The target was the cold shock-like protein CspD from Gammaproteobacteria.

Target sequence: MHSGSVKWFNNAKGYGFIVCEEFNEDLFIHYSAIKVEGYKTLKAGQAVTFQVEPGKRGLHAIDITPVTTSQSDSPQQEEKGEVAQQKQTA

Starting minibinder: SNYLYLLPAEFLNETANLIEGFEPGPVEAAYILARIENMMRERGPSRASEMLHDRVERALNLVLKKGDERELERLRREVRRYARRLSQ

Predicted structure:
Amino acid sequence: MHSGSVKWFNNAKGYGFIVCEEFNEDLFIHYSAIKVEGYKTLKAGQAVTFQVEPGKRGLHAIDITPVTTSQSDSPQQEEKGEVAQQKQTA
Amino acid sequence: SNYLYLLPAEFLNETANLIEGFEPGPVEAAYILARIENMMRERGPSRASEMLHDRVERALNLVLKKGDERELERLRREVRRYARRLSQ
């Protein structure tokens, strides 16, 4: 399980990349790996959780789940005692 | 953080493999196009990168649809040309 943010996502073509500090390369997104019903769209800066799978040509993100800033399931970084930084109002 | 600032040699080899009968499935095809688009977003598009992206996309569509072989061969030559220019 990893956390990162969407670098960019081309919603018309269904692909893009994630950035995550654990890795020295951008992680590929294919729309089929996104675990969101309805709109399969992502936007630059969107926080996500994901698993990493080595592909033939680079790392692929799979099981990609958008993270909402209003949720209370607290990975440590979201619960560092800085409530004003949850960004649910921004 | 250390993004893919330049296309690595592995990616350029994979682009050339498209020409040598490599038959990617839809996900691998999307990866190739995404890598080119990543470069364009990082450095700004150039004429060569735009041509590469367009030619690769057309070639991949023909491969996936078993399209006209003569058109595919022409596109392969163009892909090689633009990939080489971008790899220095």
């Amino acid at each position: 399980m990893h956390s990162g943010s969407v670098k960019w996502f081309n919603n018309a073509k269904g692909y893009g990349f994630i950035v995550c500090e654990e890795f020295n390369e951008d992680l590929f997104i294919h729309y089929s790996a996104i675990k969101v019903e309805g709109y399969k769209t992502l936007k630059a800066g969107q926080a996500v959780t994901f698993q990493v799978e080595p592909g033939k040509r680079g790392l692929h993100a799979i099981d990609i789940t958008p993270v909402t800033t209003s949720q209370s399931d607290s990975p440590q970084q979201e619960e560092k005692g800085e409530v004003a930084q949850q960004k649910q109002t921004a | 953080s250390n993004y893919l600032y330049l296309l690595p040699a592995e990616f350029l080899n994979e682009t050339a493999n498209l020409i040598e009968g490599f038959e990617p499935g839809p996900v691998e095809a999307a990866y190739i196009l995404a890598r080119i688009e990543n470069m364009m977003r990082e450095r700004g598009p150039s004429r060569a990168s735009e041509m590469l992206h367009d030619r690769v996309e057309r070639a991949l569509n023909l491969v996936l649809k078993k399209g006209d072989e003569r058109e595919l061969e022409r596109l392969r030559r163009e892909v090689r040309r633009y990939a080489r220019r971008l790899s220095q």

All structures and binding effects described here were computed, and however plausible, none was measured.

## Design 1

The starting binder, the first template, received F22->Y/N38->V/E57->Y. N38 had hydrogen-bonded to target K7, W8 and D26, E57 had paired with target K13, and F22 had grazed target R57. Predicted affinity decreased, so the template was kept. In a shifted pose, V38 still lay against target W8 and F17, but the hydrogen bonds and the salt bridges to target K7 and K13 were gone, which probably explained the decline.

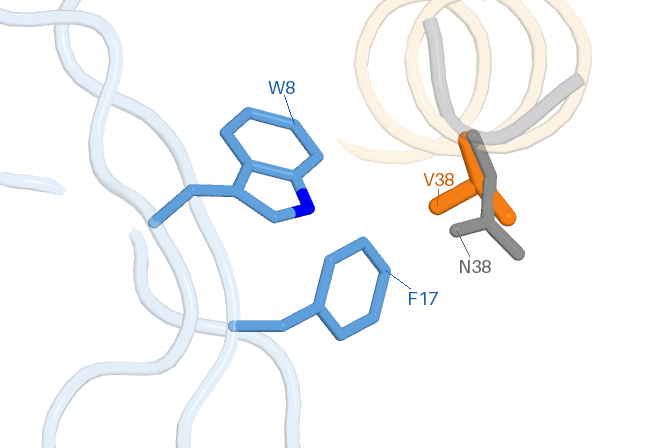
N38->V near target W8 and F17, with the old binder overlaid on the new pose (old side chain gray, new orange, target residues blue). Only one of the repeated predictions is pictured each time, with dashes for its possible hydrogen bonds; a bond that most other predictions lack is treated as absent in the text.

## Design 2

In E14->D/A30->F/L33->F, E14 had formed a salt bridge with target R57, while A30 and L33 had rested on target Y15. The replacements were predicted to weaken binding greatly. Those contacts survived and F30 also reached target H30, so the contacts did not explain the loss.

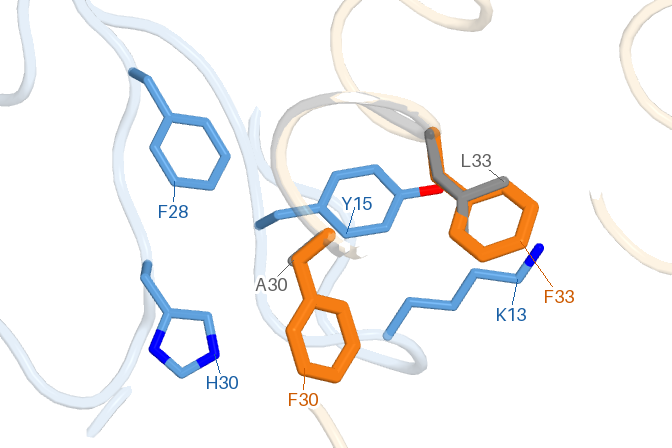
A30->F/L33->F with target K13, Y15, F28 and H30.

## Design 3

Next came Y31->L/E42->R/H53->D. Y31 had packed against target F28 and R57 and hydrogen-bonded to the latter's backbone. E42 had paired with target K7, and H53 had brushed target Y15. Predicted affinity decreased sharply. The pose moved, and although L31 kept the packing, R42 and D53 made no lasting contact. Losing the hydrogen bond and salt bridge was a likely cause.

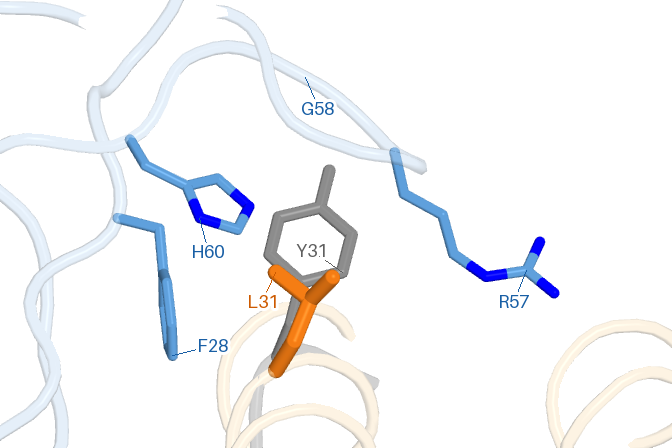
Y31->L with target F28, R57, G58 and H60.

## Design 4

Of the residues replaced in Y3->F/E10->N/E37->R, only E37 had steadily engaged the target, lying against its W8 and Y15 and hydrogen-bonding to its N10 and Y15. This set was predicted to impair binding severely. No reliable pose emerged, although arginine seemed a poor substitute for a hydrogen-bond acceptor.

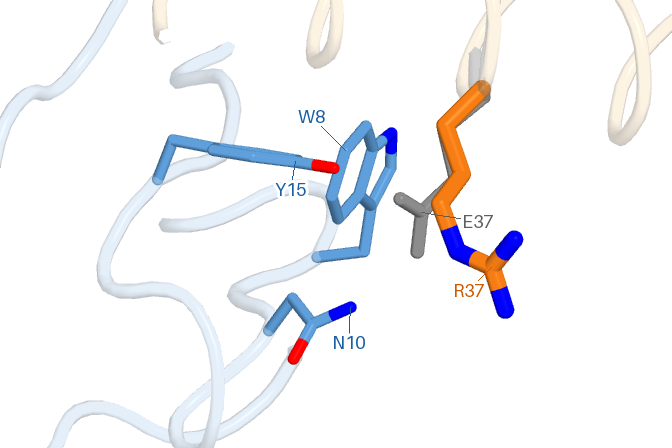
E37->R, overlaid on the template's pose, with target W8, N10 and Y15.

## Design 5

F22->A/E37->M/E42->F changed the residue grazing target R57, the hydrogen-bond partner of target N10 and Y15, and the acid paired with target K7. It was predicted to weaken binding. The binder shifted, with M37 still against target W8 and Y15 but A22 and F42 disengaged. Nonpolar packing apparently could not make up for the polar bonds.

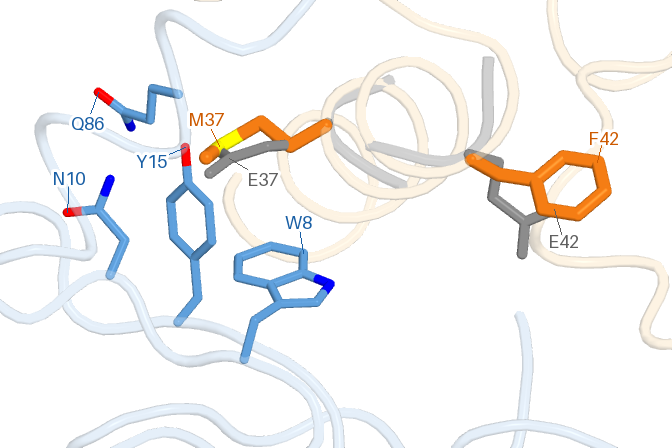
E37->M/E42->F near target W8, N10 and Y15, with the old binder overlaid on the new pose.

## Design 6

In G21->D/V27->I/D54->E, V27 had touched target H30, while G21 and D54 had no steady partners. Predicted affinity increased, and this design became the template. I27 stayed on target H30, D21 lightly touched target R57, and binder E28 gained contact with target K56. Fuller packing by isoleucine or an acidic loop near these basic residues may have helped.

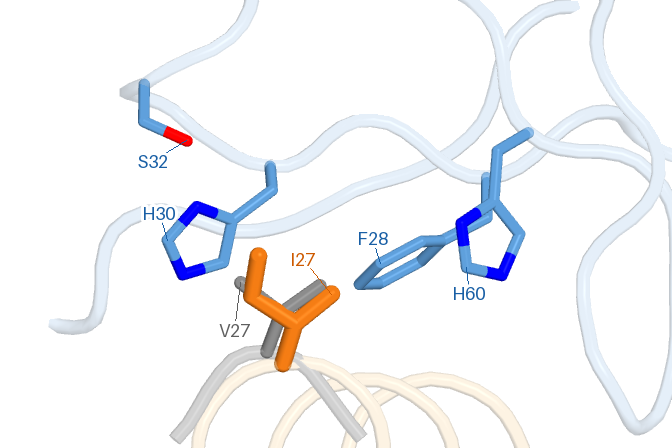
V27->I with target F28, H30, S32 and H60.

## Design 7

T15->V/I19->L/E42->D altered two helix 2 residues without stable target contacts and shortened the acid paired with target K7. The combination was predicted to impair binding. D42 kept the salt bridge with less packing, and V15 and L19 remained off the interface, leaving the cause unclear.

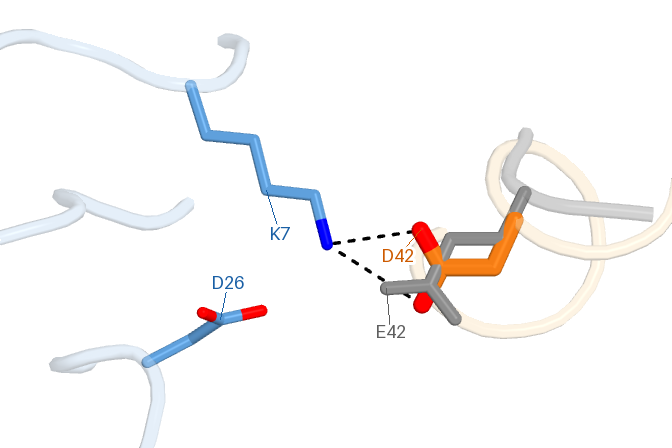
E42->D with target K7 and D26.

## Design 8

Before F22->I/E28->Y/E37->A, E28 had contacted target K56 and R57, E37 had engaged target W8, N10 and Y15, and F22 had lacked a steady partner. A large decrease in predicted affinity followed. The binder could not be placed with confidence. Removal of the E37 carboxylate was one plausible cause.

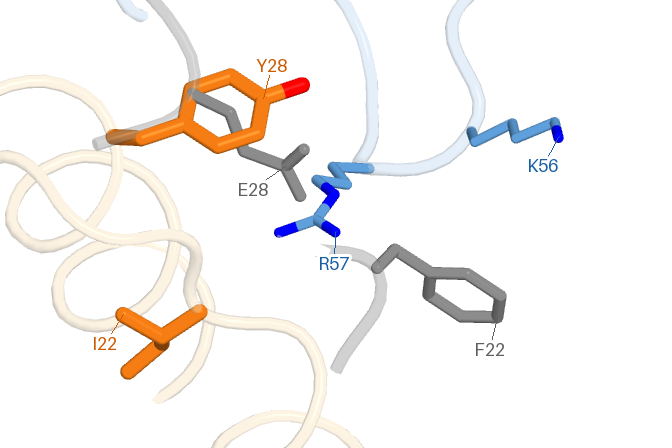
F22->I/E28->Y with target K56 and R57.

## Design 9

L18->Q/Y31->E/N38->S replaced a leucine on target R57, a tyrosine against target F17, F28 and R57, and the asparagine bonded to target K7, W8 and D26. Together they were predicted to weaken binding. Q18 and E31 made new hydrogen bonds to target R57 and H60, respectively, but S38 only touched target F17. The gains apparently did not repay the lost aromatic ring and asparagine network.

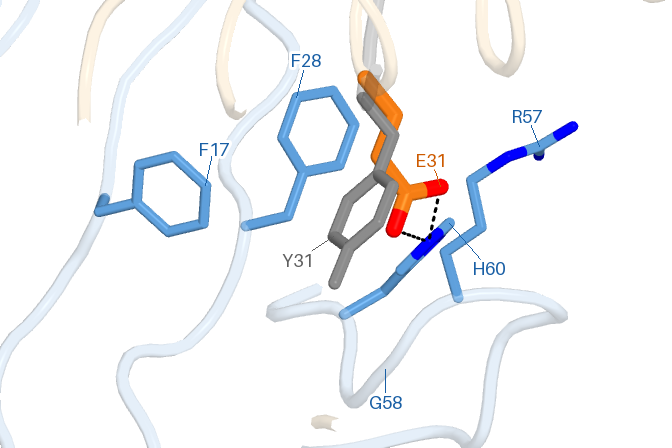
Y31->E with target F17, F28, R57, G58 and H60.

## Design 10

In F22->E/A30->E/E42->Y, F22 had held no stable contact, A30 had skimmed target Y15, F28 and H30, and E42 had paired with target K7. Predicted affinity decreased steeply. E22 formed a salt bridge with target K56 and E30 a hydrogen bond with target H30, but the bonds from binder positions 42 and 37 to target K7 and N10 disappeared. As in design 2, a larger residue at position 30 may also have fitted poorly.

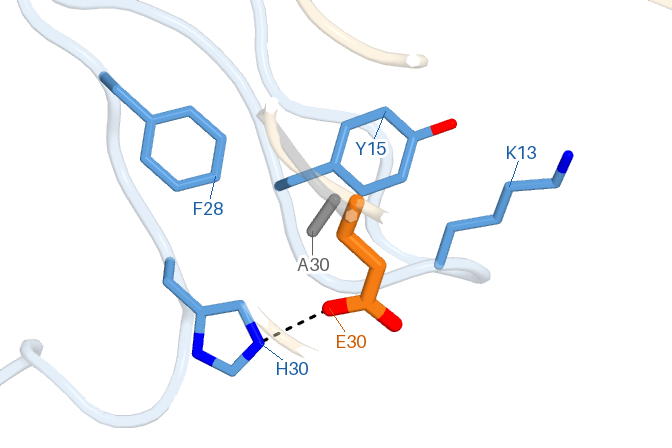
A30->E with target K13, Y15, F28 and H30.

## Design 11

The template next received L4->S/A34->D/E37->I. L4 had grazed target K56 and R57, A34 had nestled among target Y15, F17 and F28, and E37 had bonded to target N10 and Y15. The replacements were predicted to impair binding greatly. In an altered pose, D34 paired with target K7 but sat near acidic target D26, and I37 touched only target W8. The aromatic patch probably disfavored a buried charge.

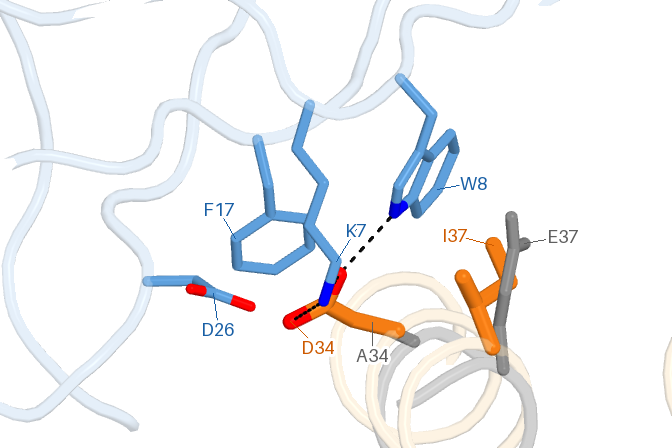
A34->D/E37->I near target K7, W8, F17 and D26, with the old binder overlaid on the new pose.

## Design 12

L18->I/A34->V/R41->K changed residues that had rested, respectively, on the target's R57, aromatic patch and W8. Predicted affinity decreased greatly, and no dependable pose was found. Even valine may have been too bulky at position 34, though it was not tested alone.

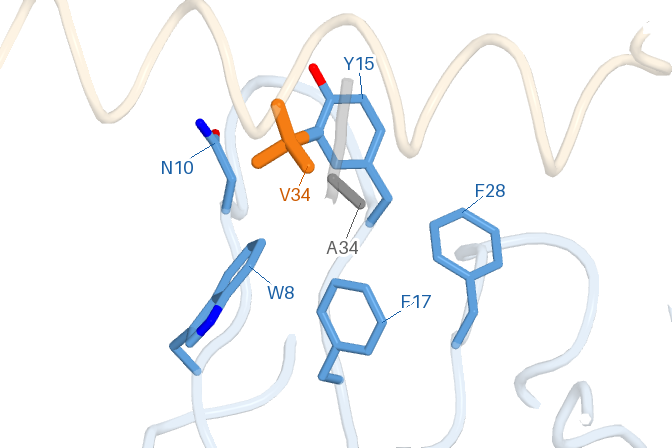
A34->V with target W8, N10, Y15, F17 and F28.

## Design 13

In F22->Q/N38->Y/R41->M, F22 had lacked a partner, N38 had bonded to target K7, W8 and D26, and R41 had lain against target W8. The set was predicted to weaken binding. M41 preserved that packing, and Y38 still hydrogen-bonded to target D26, but not to K7 or W8. Tyrosine presumably could not reproduce the donor and acceptor arrangement of asparagine's compact amide.

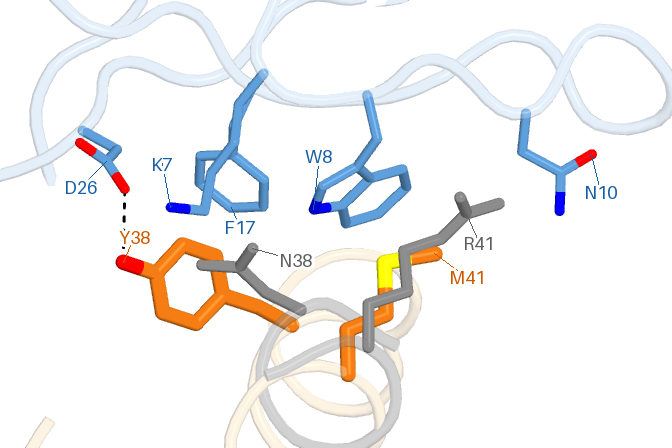
N38->Y/R41->M with target K7, W8, N10, F17 and D26.

## Design 14

Before Y3->F/E28->H/L33->D, Y3 had brushed target K56 and R57, E28 had touched the former and paired with the latter, and L33 had leaned on target Y15. Predicted affinity was essentially unchanged, and the template stayed. F3 and H28 disengaged, while D33 formed a salt bridge with target K13 and a hydrogen bond with target Y15. Binder D21 also paired with target R57, so gains and losses may have cancelled.

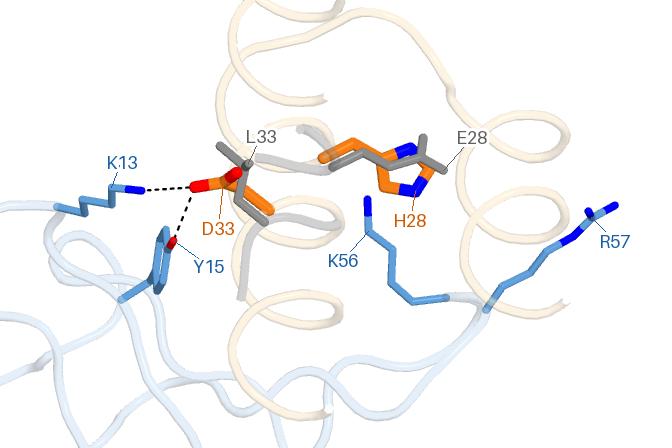
E28->H/L33->D with target K13, Y15, K56 and R57.

## Design 15

Y5->T/D21->E/I27->V involved residues that had touched target E25, R57 (faintly) and H30, respectively. It was predicted to impair binding. V27 still met target H30, but T5 and E21 had no steady partners, and binder E28 left target K56. Partly undoing design 6 may have contributed, as may the loss of Y5.

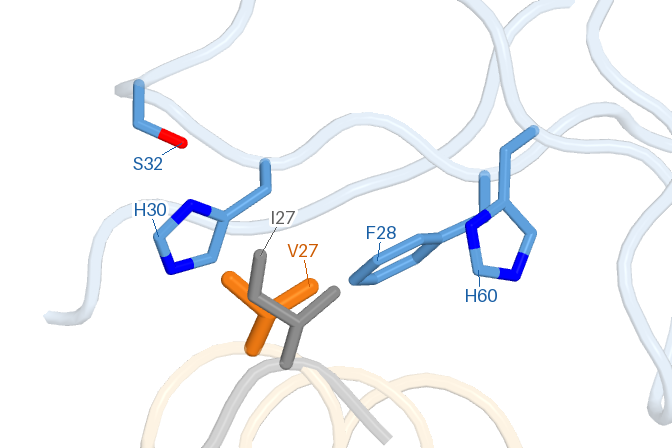
I27->V with target F28, H30, S32 and H60.

## Design 16

In E42->D/P45->K/E69->R, only E42 had been at the interface, paired with target K7 near target D26. The replacements were predicted to strengthen binding and were kept. D42 retained the salt bridge, while K45 and R69 made no steady contact. Binder D21 paired with target K56 and L18 traded packing for a backbone hydrogen bond with target R57, although E37 lost its bond to target Y15. Because E42->D had also appeared in design 7, the other replacements may have helped indirectly.

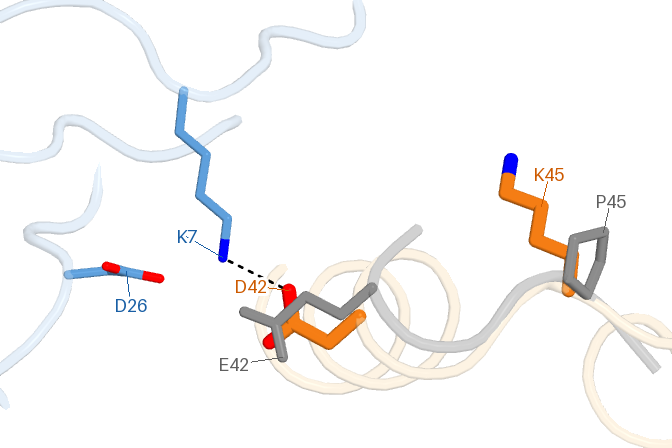
E42->D/P45->K with target K7 and D26.

## What the predictions favored

Design 16 was the best overall. Its accumulated replacements, G21->D/V27->I/E42->D/P45->K/D54->E/E69->R, were predicted to improve binding greatly over the start.

Final sequence: SNYLYLLPAEFLNETANLIEDFEPGPIEAAYILARIENMMRDRGKSRASEMLHERVERALNLVLKKGDRRELERLRREVRRYARRLSQ

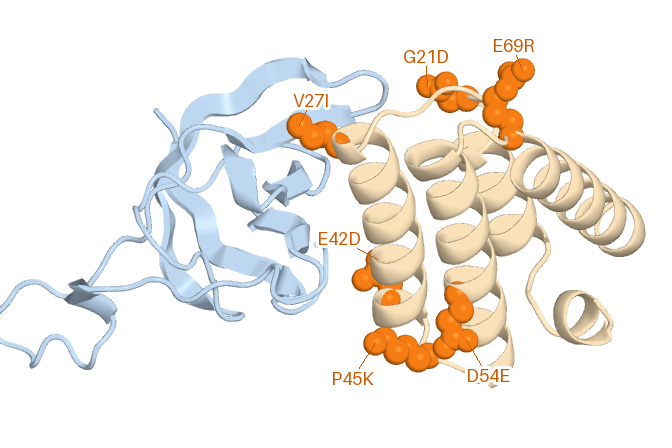
The final complex, with the target pale blue, the binder pale orange and side chains that differ from the start as orange spheres.

Binder helix 3 carried most of the interface. Replacements always came in groups, so preferences at single positions remained inferences. The predictions favored a small A34 against target Y15, F17 and F28, a similarly small A30, an aromatic Y31 able to hydrogen-bond to the target's R57 backbone, and an aliphatic I27 on target H30. They also favored polar partners around this patch: E37 for target N10, N38 for target K7, W8 and D26, and acids at 21, 42 and 57 for target K56, K7 and K13. Binder positions 28 and 33 tolerated some change. The predictions disfavored designs with bulk or charge at 30 or 34, replacements of Y31, E37 or N38, or no acid at 42.